# Side-chain replacements in a minibinder against a Rhipicephalus salivary lipocalin

The target was the putative group II salivary lipocalin from Rhipicephalus.

Target sequence: MAHVYLVLALATASQLSLTTAQEPSDVPDSFKTFENFRFAVPVFSSDKNAAFECMTSKRAWIKPAEKKGEYIWTLQGHHNTPKQTVSIYVYGGSSPDTFRFAVDSRDAPLQDAKVFFTDYEYCTVIDMAYDGHQCVLWSQAATKDSVPQKCVDIFNEKCGEGTQLYSKVLCSEDETADWR

Starting binder: EELKLDKEERKVYKELHRMMRDAFNTGDFEKFKKGLSPDQKKVMQGPKFPTFMKEDMSPLLHMKGLSLQ

Here is the predicted structure of the unmutated complex.
């Protein structure tokens, strides 16, 4: 009950700071985001299917001038799902905050994606038309245990309610360790 | 500070996290309550449970509009 007054005070202060903390100065840049996220883990997803629990994403390569790259997802086999890797080939979209991707083969049909938010350092919120709809909060693997609260708040604003895919208790260190 | 669990404690807390998440996703808290094992009930009354709720469950609770003190 005492938290009601604290929440109201924080909301007032947050309104005074809206132009600096939550809104980037420009439209999110997808390839600038990819240049800054070599190893990432999903913290939340809009998809309530927990098949992505403790998955990891590793940037295999990037060619920023050509707006091309590849991410490799490692699905850990949680909840009786297959343990497997998935290649995500990324290409530039019609605007800086959009990109297109092909699954497993460069010749696969291109699907649309949008970067709703990126701070280029800790987290990014990306909506991908993968297997229906995957709106995901991604964290740098290195800081996955200290994700800024604003990242979670922005995920909730952009993606709605989601399911948690990473925590220290849910995921073993071996599954989500920073690897080379 | 980081929650420190041994291997057996971690197994119990991992399943407890998943059950709580499922309860929030479905709204079925009676299923959660009925499904608690004796080991889960013991850890929920133990000294590490407040830290687990604050550090491991807090992001989910905050997203659902529930804040911990």
């Amino acid at each position: 009950m005492a938290h009601v007054y604290l929440v109201l005070a924080l909301a007032t202060a947050s309104q005074l700071s809206l132009t600096t903390a939550q809104e980037p100065s420009d439209v999110p840049d997808s390839f600038k985001t990819f240049e800054n996220f070599r190893f990432a883990v999903p913290v939340f997803s809009s998809d309530k299917n927990a098949a992505f629990e403790c998955m990891t994403s590793k940037r295999a390569w990037i060619k920023p001038a050509e707006k091309k790259g590849e991410y490799i997802w490692t699905l850990q086999g949680h909840h009786n799902t297959p343990k497997q890797t998935v290649s995500i080939y990324v290409y530039g979209g019609s605007s800086p905050d959009t990109f297109r991707f092909a699954v497993d083969s460069r010749d696969a049909p291109l699907q649309d994606a949008k970067v709703f938010f990126t701070d280029y350092e800790y987290c990014t919120v990306i909506d991908m038309a993968y297997d229906g709809h995957q709106c995901v909060l991604w964290s740098q693997a290195a800081t996955k245990d200290s994700v800024p609260q604003k990242c979670v708040d922005i995920f909730n604003e952009k993606c709605g309610e989601g399911t948690q895919l990473y925590s220290k208790v849910l995921c073993s260190e071996d599954e989500t360790a920073d690897w080379r | 500070e980081e929650l420190k669990l041994d291997k057996e404690e971690r197994k119990v807390y991992k399943e407890l996290h998943r059950m709580m998440r499922d309860a929030f996703n479905t709204g079925d808290f009676e299923k959660f309550k009925k499904g608690l094992s004796p080991d889960q009930k013991k850890v929920m009354q133990g000294p590490k449970f407040p830290t687990f709720m604050k550090e491991d469950m807090s992001p989910l609770l905050h997203m659902k509009g529930l804040s911990l003190q």

All structures and binding outcomes here came from computational prediction, not measurement.

## 1. M63V

M63V, in helix 4, was computed to be strongly unfavorable against the starting design, which remained the template (the best design so far). The binder's Met63 had rested against target Phe44, Phe155, Asn156 and Gly162, whereas the valine variant could not be placed reliably. A short, branched side chain probably could not span this largely nonpolar patch.

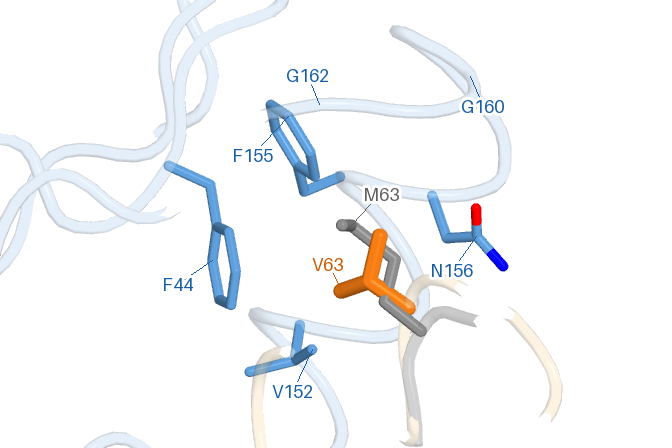
M63V near target Phe44, Phe155, Asn156 and Gly162, with the old side chain gray, the new one orange and target residues blue. Each close-up shows one of several predicted models, with close polar atoms joined by dashes; the discussion ignores those that don't recur across predictions.

## 2. L5K

The loop replacement L5K was predicted to be unfavorable. The binder's Leu5 had only grazed target Val169, and lysine found no lasting partner. Binder Arg21 even gained packing against target Thr163, so the contacts did not readily explain the decline.

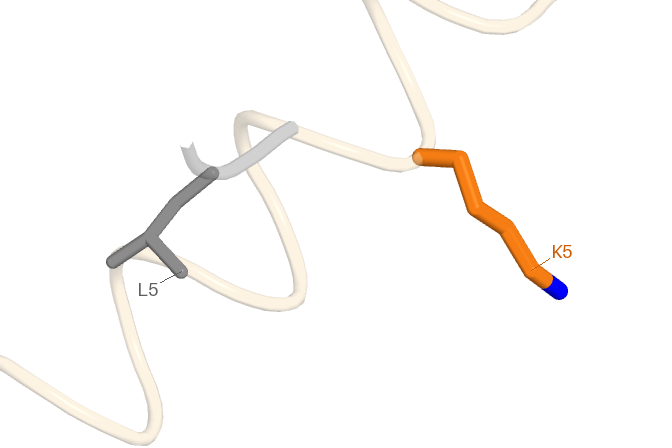
L5K, with the old binder superimposed on the new pose and no target residue near enough to draw.

## 3. R10I

In helix 1, R10I was computed to be unfavorable. The binder's Arg10 had hydrogen-bonded to the backbone of target Lys168, Val169 and Cys171 while leaning on Val169. Isoleucine kept just a faint touch on Val169, apparently giving up those bonds with little packing in return.

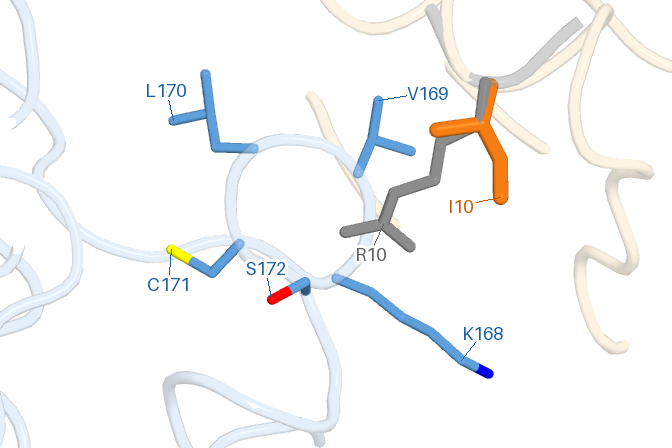
R10I beside the target stretch from Lys168 to Ser172.

## 4. K64N

The prediction for K64N, in helix 4, was strongly unfavorable. The binder's Lys64 had formed a salt bridge with target Glu161, despite lying near the like charge of target Lys48. The shorter, neutral asparagine held no steady contact, suggesting that the bridge was worth more than relief from the repulsion.

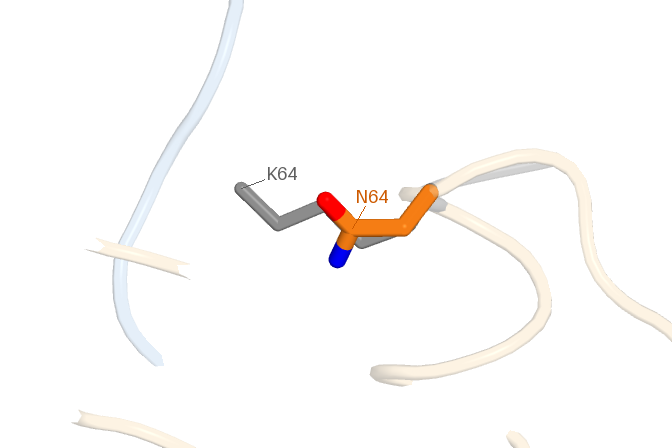
K64N, with the old binder overlaid on the new pose and no target residue within drawing range.

## 5. F52L

F52L, in helix 4, came out as unfavorable in the calculation. Both side chains packed against target Val169, and the variant added contacts elsewhere, including binder Tyr13 with Val169. The larger aromatic ring may have covered the valine or supported the binder's fold better, but the contacts left the cause open.

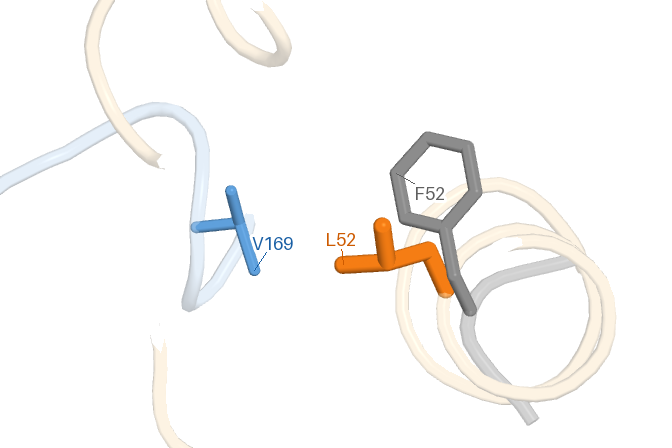
F52L next to target Val169.

## 6. P59E

The helix 4 replacement P59E was computed to be highly unfavorable. The binder's Pro59 had sat against target Phe44, and with glutamate no dependable binding pose emerged. Proline's nonpolar ring suits an aromatic neighbor, whereas a carboxylate would probably be costly to strip of water there.

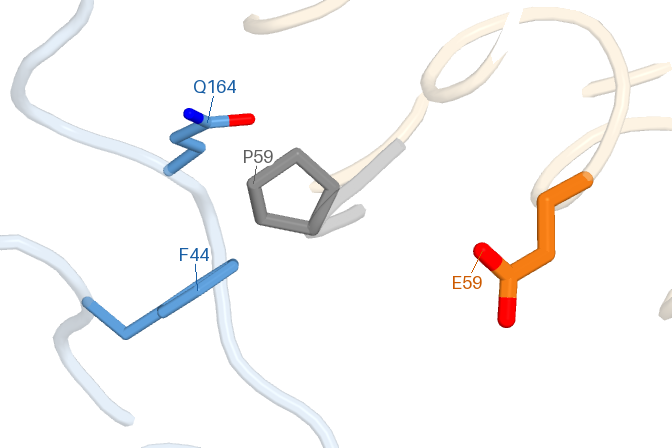
P59E near target Phe44 and Gln164, with the variant superimposed on the earlier design's pose.

## 7. D56N

D56N, in helix 4, was computed to be favorable, and this variant became the template. Like aspartate, the binder's Asn56 hydrogen-bonded to target Ser167 and the backbone of Lys168 and Val169, and packed against Val169. It added packing on Ser167 and a backbone hydrogen bond with target Gln164, while binder His17 gained a bond to Ser167. A neutral amide can both donate and accept hydrogen bonds, which may suit close approach to this loop better than a negative charge.

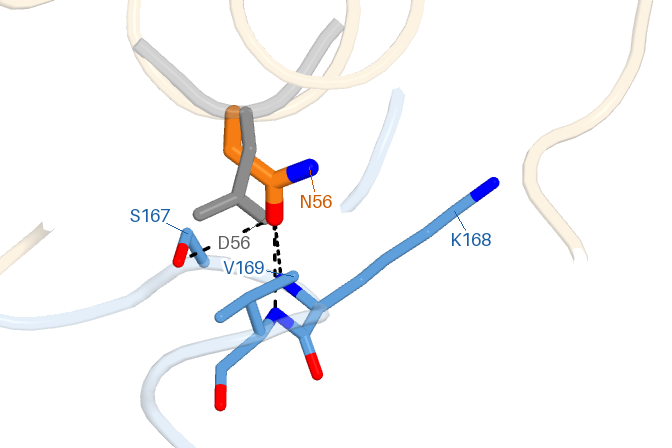
D56N with target Ser167, Lys168 and Val169, the old binder overlaid on the new pose.

## 8. Q45E

Q45E, in helix 3, was predicted to be neutral and was not carried forward. The binder's Gln45 had touched target Met1, while glutamate had no persistent partner. That contact with the end of the target chain probably contributed little.

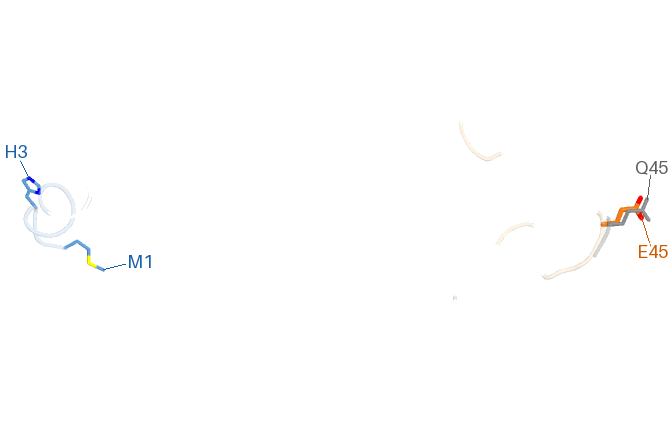
Q45E near target Met1 and His3.

## 9. R21G

For R21G, in helix 1, the computed effect was strongly unfavorable. The binder's Arg21 had formed a salt bridge with target Glu53, hydrogen-bonded to His79 and the Gln164 backbone, and lain against Gln164. Glycine kept none of this. The pose shifted, and binder Asn25 lost its bond to target Thr163, as did binder Lys64 its packing on target Glu161. Arginine thus appeared to anchor the arrangement, although glycine may also have loosened the helix.

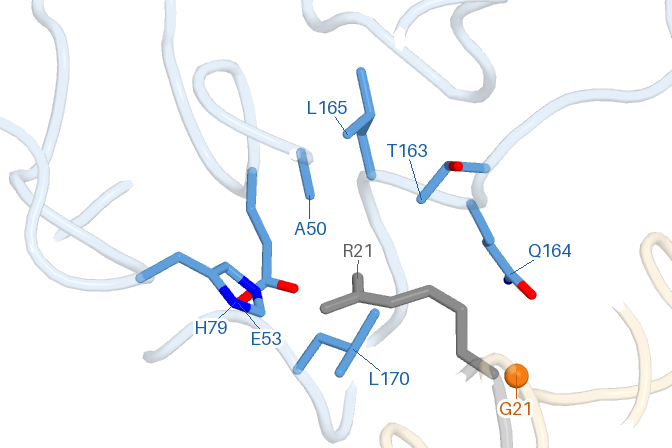
R21G among target Glu53, His79, Thr163 and Gln164.

## 10. Q45H

Q45H left the prediction essentially unchanged, and the template kept glutamine. Histidine lost the contact with target Met1, while binder His62 gained packing against target Val152 and Asp153. Together with Q45E, this suggested that the helix 3 position mattered little to the interface.

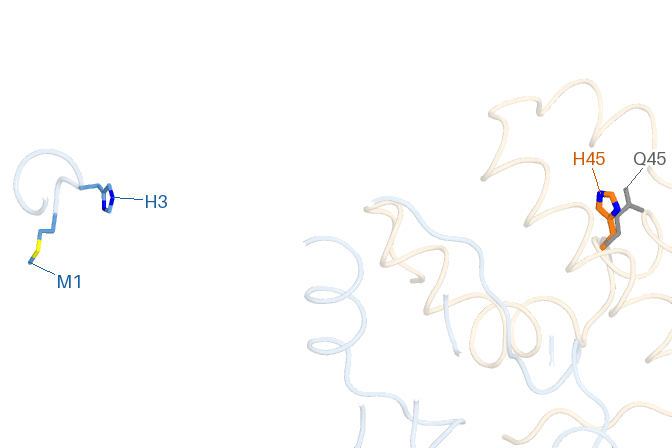
Q45H alongside target Met1 and His3.

## 11. R10L

R10L, in helix 1, was computed to be roughly neutral and was not adopted. In this template, binder Arg10 had bonded to the backbone of target Lys168 and Val169. Leucine instead nestled against target Val169, Ser172 and Glu173. That packing may have repaid the lost bonds in a way that isoleucine's had not, though the two replacements were made on different templates.

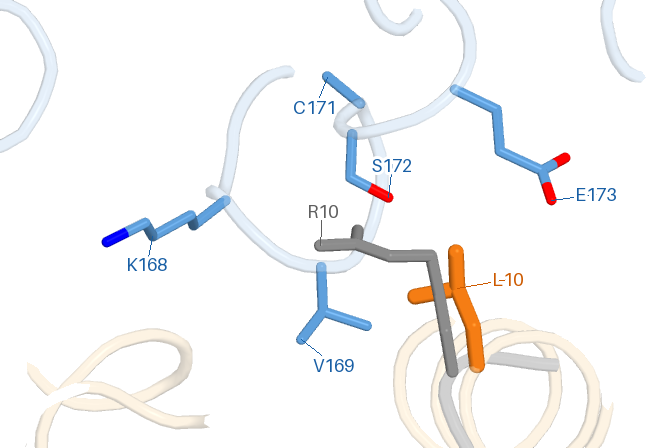
R10L with target Lys168, Val169, Ser172 and Glu173.

## 12. H17F

The calculation rated H17F, in helix 1, as favorable, and it joined D56N in the template. The binder's His17 had hydrogen-bonded to target Gln164 and Ser167 and touched Leu170. Phenylalanine gave up the bonds but lay across Gln164, Ser167, Val169 and Leu170.

The pose also shifted: binder Arg18 reached target Leu170, binder Leu60 made a backbone hydrogen bond with target Gln164, and binder His62 packed against target Asp153. Broader nonpolar coverage of the loop, together with the adjusted fit, probably outweighed the polar contacts surrendered.

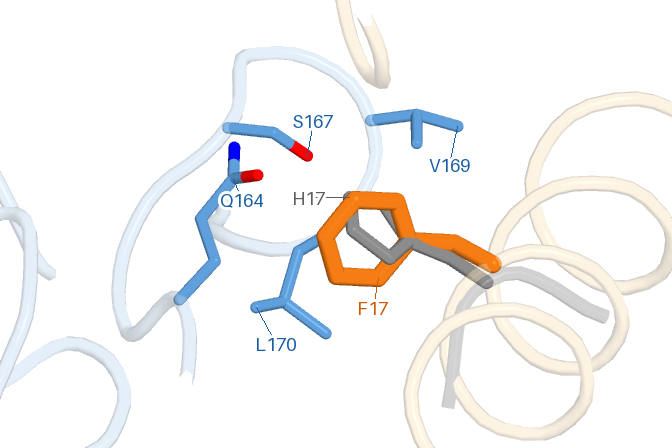
H17F against target Gln164, Ser167, Val169 and Leu170.

## 13. L61E

L61E, in helix 4, was computed to be strongly unfavorable. Neither side chain contacted the target steadily, so the effect was probably indirect. Binder Arg10 and His62 lost packing on target Ser172 and Asp153, respectively, and binder Leu60 lost its bond with target Gln164. Leucine may have supported the binder's own packing, which a charge could disturb.

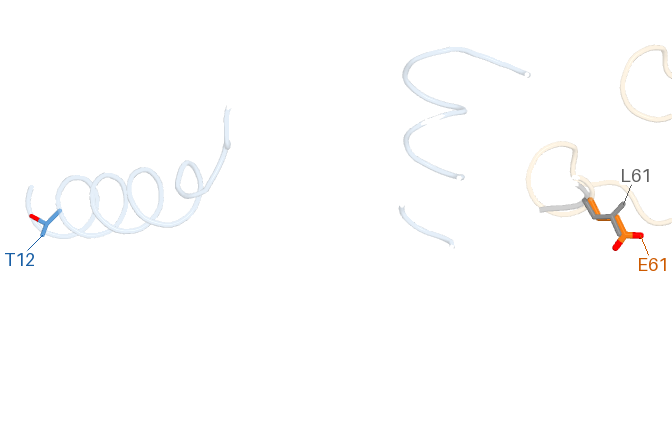
L61E near target Thr12.

## 14. M63V

On the D56N+H17F template, M63V was predicted to be unfavorable. The binder's Met63 had reached target Phe44, Val152, Asn156, Glu161 and Gly162, but valine retained only Phe44. Neighboring binder His62 also stopped packing against target Asp153. As in the first variant, methionine's length and flexibility seemed to matter beyond simple hydrophobicity.

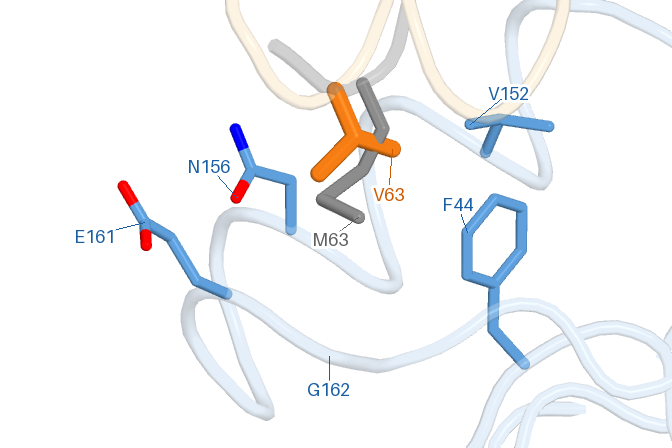
M63V among target Phe44, Val152, Asn156, Glu161 and Gly162.

## 15. N56E

The computed outcome of N56E, in helix 4, was highly unfavorable. Glutamate preserved the hydrogen bonds to target Ser167 and the Lys168 and Val169 backbone, but lost the bond with Gln164 and traded packing on Ser167 for Lys168. Binder Arg10, Phe17 and His62 also lost packing on target Ser172, Val169 and Asp153, respectively. Since asparagine had also outperformed aspartate, negative charge was plausibly a liability here, compounded by extra length.

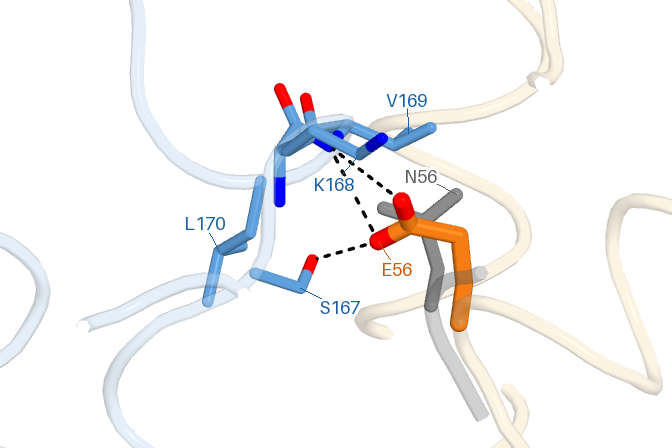
N56E beside target Ser167, Lys168, Val169 and Leu170.

## The final design and what the target wanted

The best design was D56N+H17F, computed to be far more favorable than the start, with a confidently predicted interface.

Final binder: EELKLDKEERKVYKELFRMMRDAFNTGDFEKFKKGLSPDQKKVMQGPKFPTFMKENMSPLLHMKGLSLQ

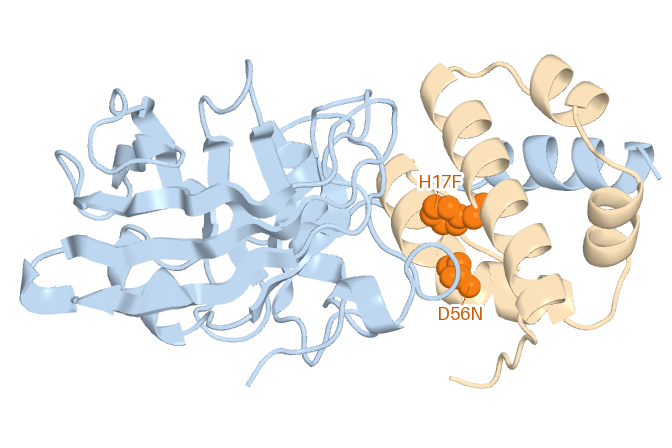
The whole final complex, with the target pale blue, the binder pale orange and side chains that differ from the start as orange spheres.

Along the target loop from Gln164 to Leu170, the predictions favored phenylalanine at binder positions 17 and 52 and a compact, neutral amide at 56. Around target Phe44, they favored proline at binder position 59 and a long, flexible nonpolar side chain at 63. They also favored keeping binder Arg21 and Lys64, whose positive charges met target Glu53 and Glu161.

Binder position 45 tolerated both replacements tried, and position 10 accepted leucine for arginine, though not isoleucine on the earlier template. The predictions argued against shortening the binder's side chains at 21, 52, 63 or 64, placing lysine at 5, or putting acidic residues at 56, 59 or 61, even though the last made no steady target contact.